A binder for this site has to cover a greasy patch on a helix while coping with the charged and polar groups around its edge. The target is a polymerase nucleotidyl transferase domain-containing protein from unclassified Betaproteobacteria, and the design is an 86-residue helical minibinder. Nothing here is measured in a lab: structures and outcomes alike come from computer prediction.

Target sequence: MRAQVLAQKPLLRAVAARHGVRSLALFGSAARGEARAASDLDFLVELEEGRSLVDLVGVKQDLEALFGRPVDAFTRASLRPEVRAAARADLVRII

Starting binder: QEEEEVDEEDLEYIELVLEIAEEEAKKRPGAARELRELMKRPRHQRRFVRKAKARIAARGKKLTKKTFKRAARNVIRAMLDILAKR

The two are predicted to dock like this:
């Protein structure tokens, strides 16, 4: 799954441009190469200033359409500190 | 300070969004306050309508009251899901 996500980098850049994404990273089981076929994809999203929850939902839904599977989109503020620290260990930066 | 800034067609869509947001907020009281606060802002309302229309177009569907309501409810539920995880 990690390789499949990285192979889509041009399309991911288009999603980022459409919704005002400053940075995009994969984390969790997909980033570790341990994702099962039905596992959610976890993305850490940094939005440009002036963007809101509506834009985060747009990213989530476009990524779900692109990969054909559930996507969770998070900002650093939406992760608990211990989860955020664990996510940093797995982080695969895409944008 | 006139409300005529908003296209008459967009005004109908904004009203639909606000109606759906309240329906969904009643089902999910834990996230309802934050959703209501977000949806009070005219800029967020307009951005929401634009994104819902874009979703319909991306799916190859015709923009109708029915397809808009379905898309809007989908986006609102996704917003509530994200708010519930915070």
């Amino acid at each position: 799954m990690r390789a499949q996500v990285l192979a889509q980098k041009p399309l991911l850049r288009a999603v980022a441009a459409r919704h005002g994404v400053r940075s995009l990273a994969l984390f969790g089981s997909a980033a570790r190469g341990e994702a099962r076929a039905a596992s959610d994809l976890d993305f850490l999203v940094e939005l440009e200033e002036g963007r809101s929850l509506v834009d985060l939902v747009g990213v989530k839904q476009d990524l779900e359409a692109l990969f054909g599977r559930p996507v969770d989109a998070f900002t650093r503020a939406s992760l608990r500190p211990e989860v955020r620290a664990a996510a940093r260990a797995d982080l695969v930066r895409i944008i | 300070q006139e409300e005529e800034e908003v296209d008459e067609e967009d005004l109908e869509y904004i009203e639909l969004v606000l109606e759906i947001a309240e329906e969904e907020a009643k089902k999910r009281p834990g996230a309802a306050r934050e959703l209501r606060e977000l949806m009070k802002r005219p800029r967020h309302q307009r951005r929401f309508v634009r994104k819902a229309k874009a979703r319909i177009a991306a799916r190859g569907k015709k923009l109708t009251k029915k397809t808009f309501k379905r898309a809007a409810r989908n986006v609102i539920r996704a917003m509530l899901d994200i708010l519930a995880k915070r």

At the outset, binder Leu38, Ala78, Met79, Ile82 and Leu83 cover the patch formed by target Leu53, Val54, Leu56 and Val57. Around it, binder Arg47 and Lys51 pair with target Asp55, and binder Arg55 hydrogen-bonds to target Gln61. Each step alters the running best, and changes always refer to the binder.

The first step combines H44R and K85R. His44, in the binder's third helix, grazes target Ser52, while Lys85, in the fourth, forms a salt bridge with target Asp72. With these changes, predicted affinity rises sharply, and both are carried forward. Arg44 rests against Ser52, and Arg85 trades the salt bridge for a hydrogen bond to the backbone of target Ala73 and packing against Phe74. Arginine's flat, hydrogen-bonding tip may suit this strand, though the credit cannot be divided between the changes.

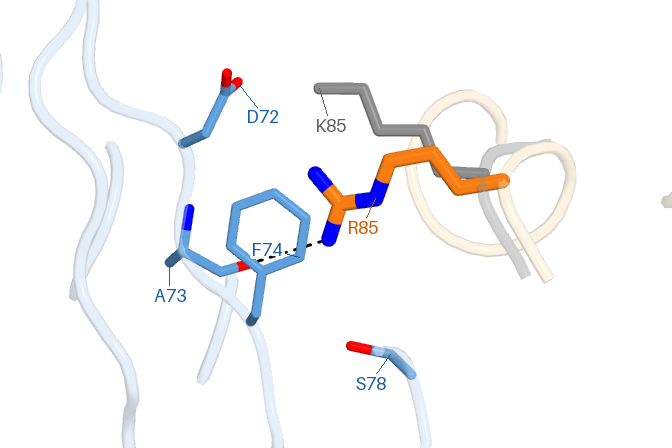
K85R beside target Asp72, Ala73, Phe74 and Ser78, with the old side chain gray, the new one orange and the target's residues blue. Each close-up shows one of several predicted models, with close polar atoms joined by dashes; the discussion ignores those that don't recur across predictions.

Next, A78L enlarges a fourth-helix alanine that lies against target Val57. This variant is predicted to bind far more loosely than the running best and is dropped. The model cannot place it reliably on the target, so there are no new contacts to read. A branched leucine may fit poorly where the helices meet.

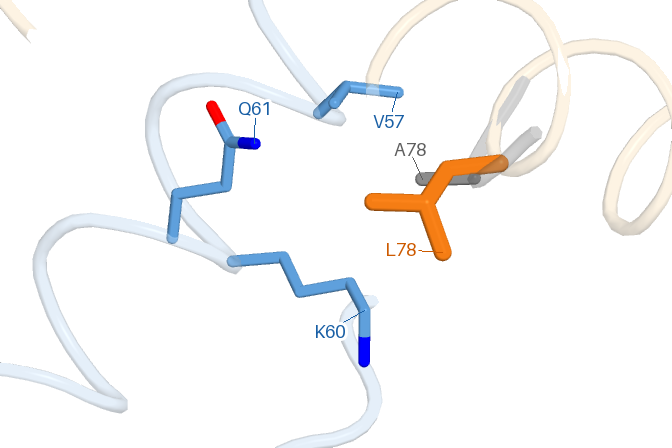
A78L with target Val57, Lys60 and Gln61.

The following step brings L38E, K51I, R85A and R86K. Leu38, in the binder's second helix, touches target Leu53. Lys51, in the third, bonds to target His19 and Asp55 and leans on Val54, but sits near the like-charged Arg51. Arg85 holds the target strand, and Arg86 has no steady partner. Predicted affinity after these changes stands below that of the running best. Glu38 hydrogen-bonds to target Ser52 and the nearby backbone, Ile51 meets Val54 and Gly58, and Lys86 stays free. Ala85 gives up the strand, a plausible cost, as is putting a charge beside the greasy patch.

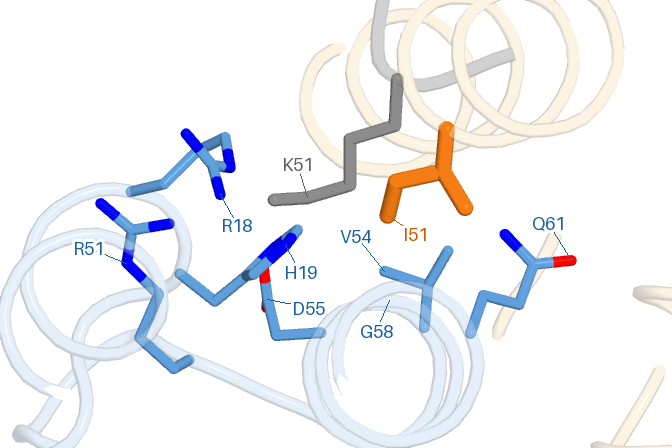
K51I among target His19, Arg51, Val54, Asp55 and Gly58.

L38F puts an aromatic ring in place of the leucine touching target Leu53. In terms of predicted binding, it makes the binder inferior to the running best. Phe38 spreads over target Ser52, Leu53 and Val54, while binder Arg44 loses its contact with Ser52. The ring may gain surface only by displacing a neighbor.

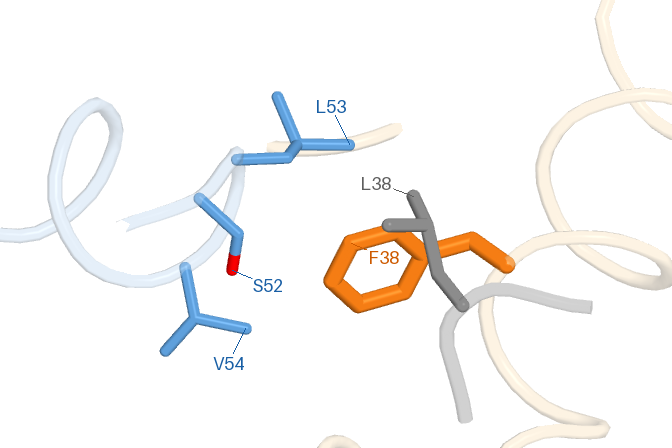
L38F against target Ser52, Leu53 and Val54.

Now come D10E, K51I, I82M and R86Q. Binder Asp10 and Arg86 have no steady target contacts, Lys51 bonds to target His19 and Asp55, and Ile82, in the fourth helix, touches target Leu53 and Leu56. With this set, computed affinity rises, and all four changes join the running best. Ile51 lies against target His19, Val54 and Gly58, and its backbone hydrogen-bonds to Gln61. Met82 extends its reach to target Val57 and Lys60, Gln86 meets Ser78, and Glu10 stays clear. Wider nonpolar coverage and relief of the repulsion from target Arg51 probably help. K51I has now appeared in both a losing and a winning set, which shows why a group's result cannot be assigned to one member.

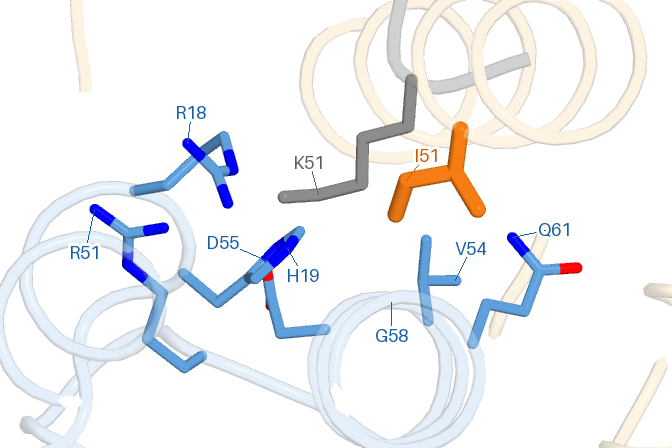
K51I with target His19, Val54, Gly58 and Gln61.

E12K reverses a charge in the binder's first helix, at a position with no lasting target contact. The variant is predicted to bind much like the running best and is not kept. Lys12 also finds no partner, so its charge probably matters little to the interface.

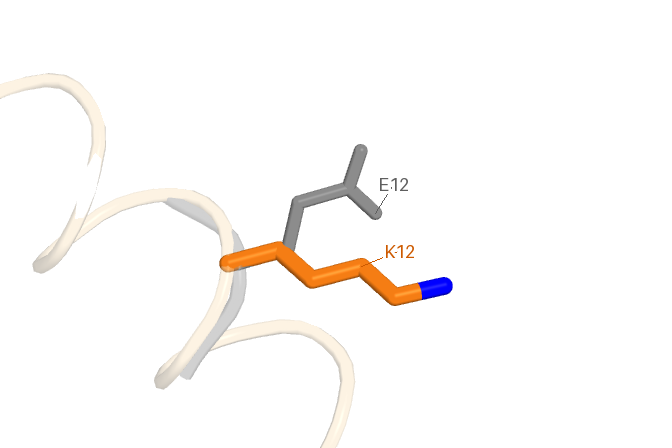
E12K, with no target residue close enough to draw.

I51R and V75L alter the isoleucine over target His19, Val54 and Gly58 and a fourth-helix valine touching target Val57. Modelled affinity after the pair stands far below that of the running best, and no dependable bound structure emerges. Arginine could bring back repulsion from target Arg51, and leucine could crowd Val57, but neither idea is tested alone.

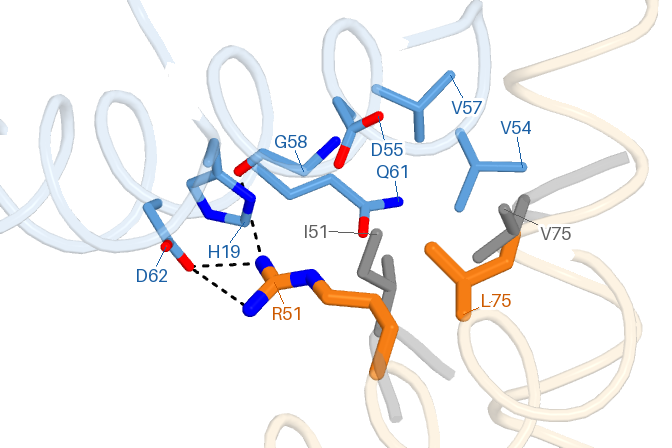
I51R and V75L near target Val54, Asp55, Val57 and Gly58.

V75A shortens that same valine beside target Val57. In terms of predicted binding, it leaves the binder on par with the running best, so valine stays. Ala75 only brushes target Val57 and Gln61, and binder Ile51 and Arg55 lose their hydrogen bonds to Gln61. Neither valine's full bulk nor those bonds seem essential here.

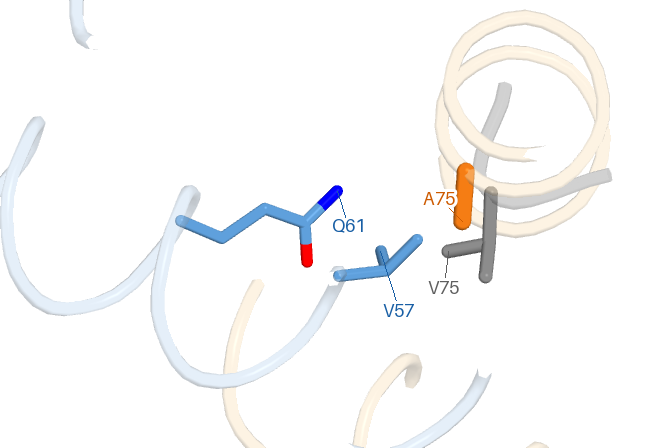
V75A beside target Val57 and Gln61.

The next step groups A78L, M79F, R85F and Q86T. Ala78 and Met79 touch target Val57 and Val54 respectively, Arg85 holds Ala73 and Phe74, and Gln86 meets Ser78. With these changes, expected affinity falls steeply, and the model finds no convincing placement. A78L was already damaging alone and could account for the result, so little is learned about its companions.

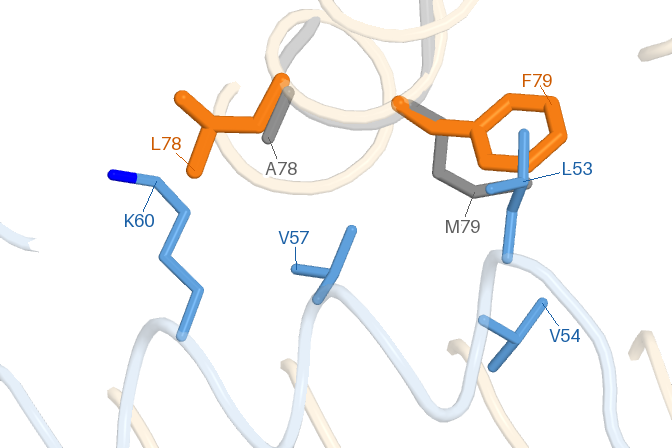
M79F and A78L, with the variant laid onto the earlier design's pose, near target Leu53, Val54, Val57 and Lys60.

I56L and A58R change third-helix residues that make no regular contact with the target. The variant is predicted to bind about as tightly as the running best and is set aside. Leu56 remains unengaged, while Arg58 forms a salt bridge with target Asp62 and touches Ala65, but also approaches the positive Arg18. Attraction and repulsion may cancel, and exposed salt bridges often contribute little.

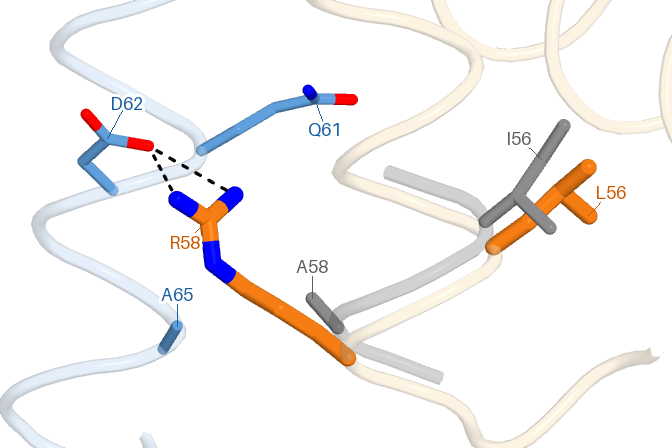
A58R and I56L with target Gln61, Asp62 and Ala65.

L38M and V75S replace the residues resting on target Leu53 and Val57, respectively. Computed affinity after them stands below that of the running best. Met38 still touches Leu53, whereas Ser75 leaves Val57 and hydrogen-bonds to target Gln61, which loses its bond to the backbone of binder Ile51. Since alanine was tolerated at 75, size alone is an unlikely explanation. Serine's polarity or methionine's different shape may be responsible.

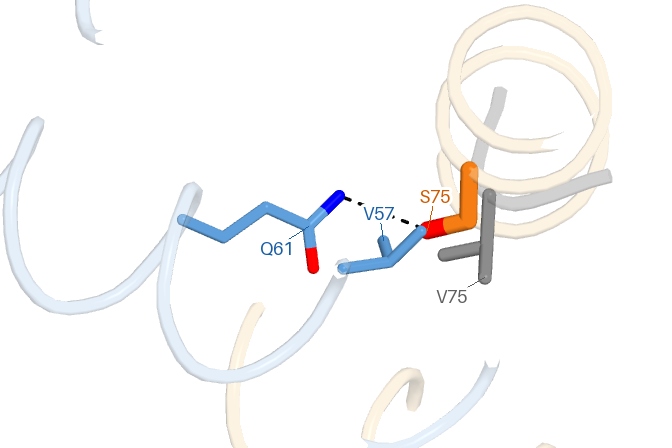
V75S beside target Val57 and Gln61.

L38A and R55S shorten the leucine on target Leu53 and the third-helix arginine that lies along target Gln61 and hydrogen-bonds to it. In terms of predicted binding, they make the binder far inferior to the running best. Ala38 loses the target altogether, and Ser55 scarcely reaches Gln61. Contacts appear elsewhere, including a salt bridge from binder Arg85 to target Asp72, but apparently cannot make up for support lost on both sides of the patch.

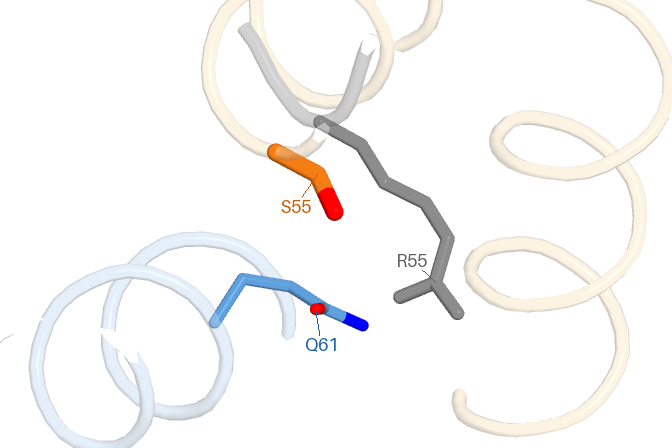
R55S near target Gln61.

R41N removes a charge from a binder loop residue that has no steady partner on the target. With it, modelled affinity stays about where it was, and the change is not adopted. Asn41 is equally unengaged. Binder Arg47 picks up a hydrogen bond to target His19, as it did with E12K, again without evident benefit.

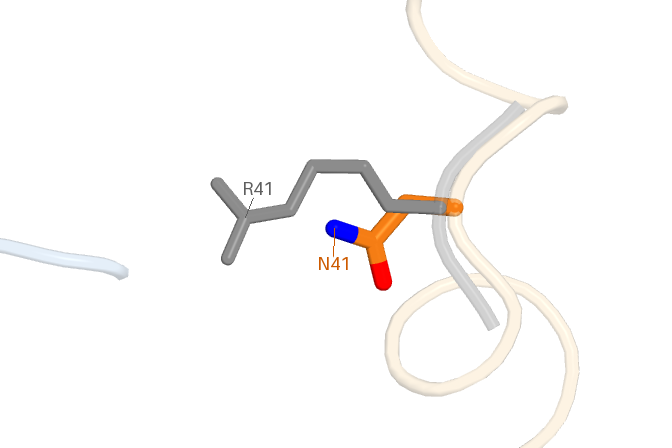
R41N, with no target residue near enough to show.

Another step combines A31V, R44H, I51F and R85K. Binder Ala31 is off the interface, Arg44 rests on target Ser52, Ile51 covers His19, Val54 and Gly58, and Arg85 holds the strand. This variant is predicted to bind far more loosely than the running best. Val31 makes no contact, His44 only skims Ser52, and Lys85 returns to target Asp72. Phe51 keeps Val54 and Gly58 but loses His19 and the bond to Gln61. Undoing the first step's changes probably explains much of the loss, though the ring may add to it.

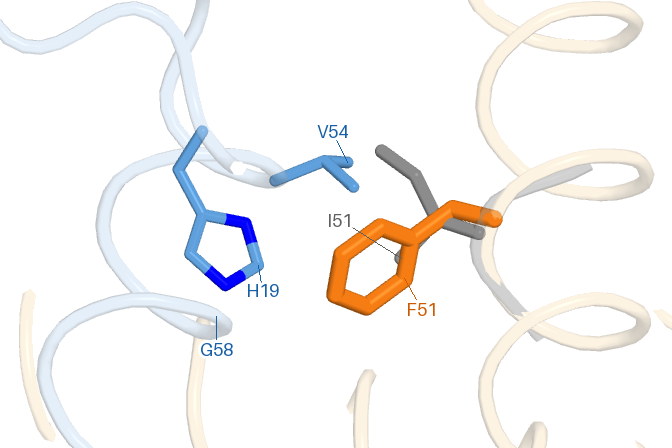
I51F, with the old binder laid onto the new pose, beside target His19, Val54 and Gly58.

E5P, K61E, V75I and M82I follow. Binder Glu5 and Lys61 have no steady contacts, Val75 touches target Val57, and Met82 spans Leu53, Leu56, Val57 and Lys60. Expected affinity after this set stands below that of the running best. Pro5 and Glu61 stay off the target and Ile75 keeps Val57, but Ile82 touches only Leu53. Losing methionine's long, flexible reach is a likely cause, though it is not isolated.

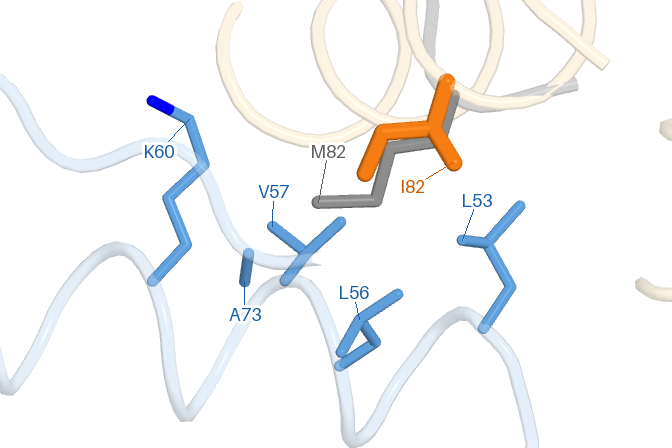
M82I with target Leu53, Leu56, Val57 and Lys60.

R44N shortens the third-helix arginine lying against target Ser52. In terms of predicted binding, it makes the binder superior to the running best, and it is carried forward. Asn44 hydrogen-bonds to Ser52 and sits against target Val54, while binder Met79 regains target Leu53. A compact amide seems to fit where the target's loop enters its helix, supplying a bond that neither histidine nor arginine made.

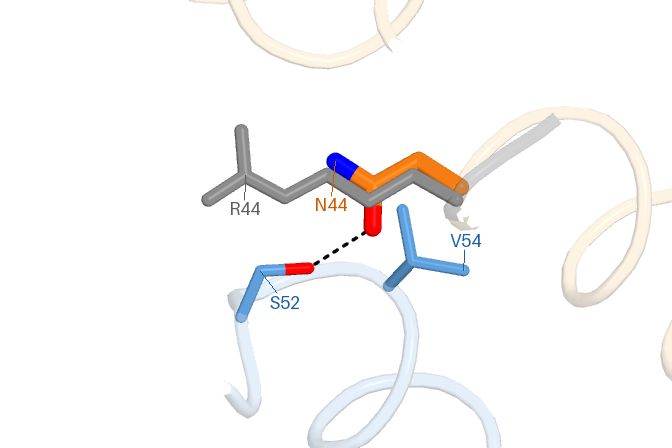
R44N beside target Ser52 and Val54.

R85E reverses the charge of the residue holding target Ala73 and Phe74. With this change, predicted affinity falls. Glu85 makes only glancing contact with target Phe74 and Ser78. Glutamate cannot donate a hydrogen bond as arginine does, and nearby target Asp72 may repel it. This change on its own supports the value of Arg85.

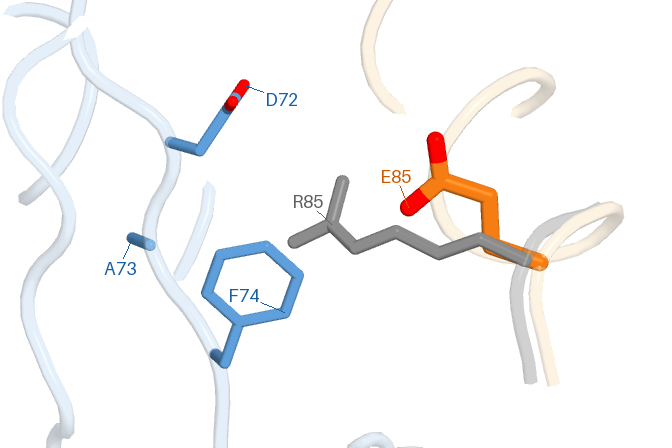
R85E near target Asp72, Ala73 and Phe74.

A78E places an acid where alanine now only grazes target Val57 and Lys60. The variant is predicted to bind much like the running best, so alanine stays. Glu78 forms a salt bridge with Lys60 but comes near target Glu64, which may offset it. The position evidently accepts some larger side chains, so leucine's earlier trouble may lie in its branched, nonpolar shape.

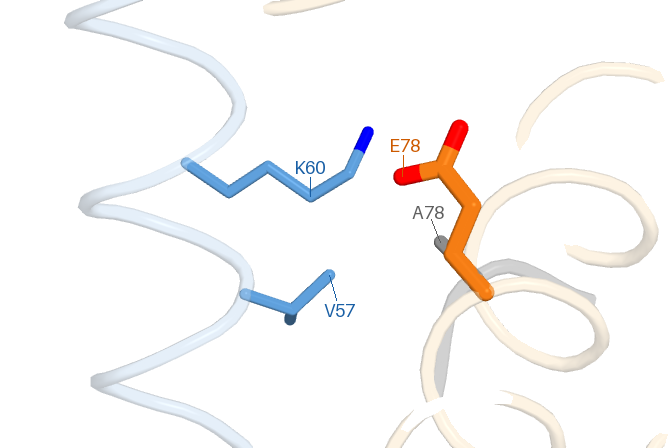
A78E with target Val57 and Lys60.

A78F and R85Y put rings in place of the alanine near target Val57 and Lys60 and the arginine on Ala73 and Phe74. Computed affinity after the pair stands far below that of the running best. Phe78 settles on Val57 and Lys60, and binder Met82 loses those very contacts. Tyr85 leaves the strand and just brushes target Arg80. Displacing the methionine and releasing the strand may both contribute.

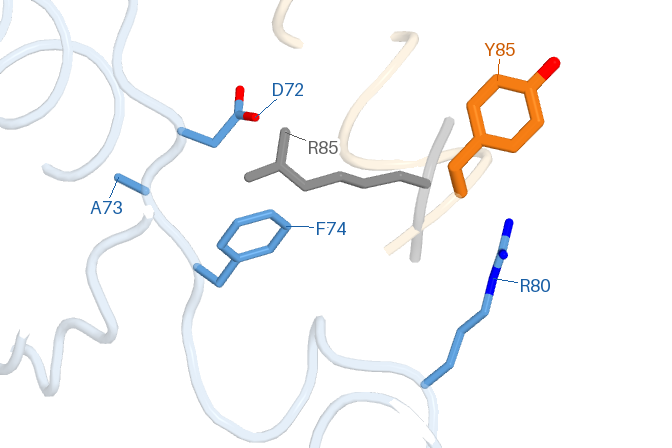
R85Y with target Asp72, Ala73, Phe74 and Arg80.

The best design overall is the one reached with R44N, predicted to bind far better than the start. It carries D10E, H44N, K51I, I82M, K85R and R86Q.

Final binder: QEEEEVDEEELEYIELVLEIAEEEAKKRPGAARELRELMKRPRNQRRFVRIAKARIAARGKKLTKKTFKRAARNVIRAMLDMLARQ

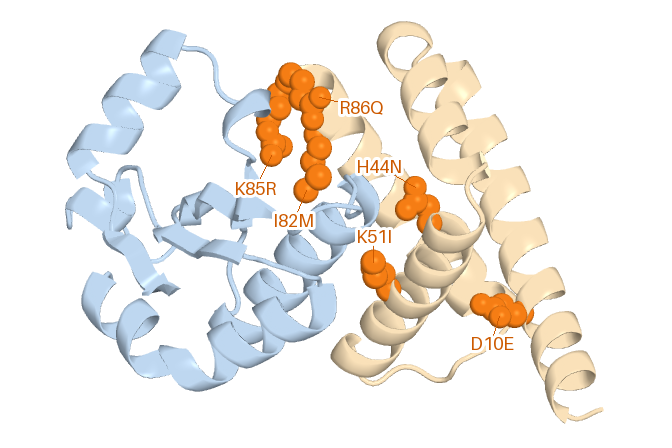
The final complex, with the target pale blue, the binder pale orange and side chains that differ from the start as orange spheres.

The predictions favor covering target Leu53, Val54, Leu56 and Val57 with well-fitted aliphatic side chains: binder Leu38, Met79, Leu83 and a long, flexible Met82, with Ile51 extending the cover to target Gly58. Position 75 accepts valine or alanine. Support for Ile51 and Met82 comes from grouped changes, and Leu83 is never varied.

At the rim, the predictions favor a short amide at binder position 44 for target Ser52, and arginine at 85 for the backbone of target Ala73 and the ring of Phe74. The final model also keeps binder Arg43 and Arg47 paired with target Asp55, and binder Arg55 on target Gln61. They disfavor phenylalanine at 38, leucine at 78, an acid at 85, and shortening 38 and 55 together, while an aromatic ring at 78 is suspect. Extra salt bridges beside like charges, and changes away from the interface, bring no predicted gain in the steps that test them.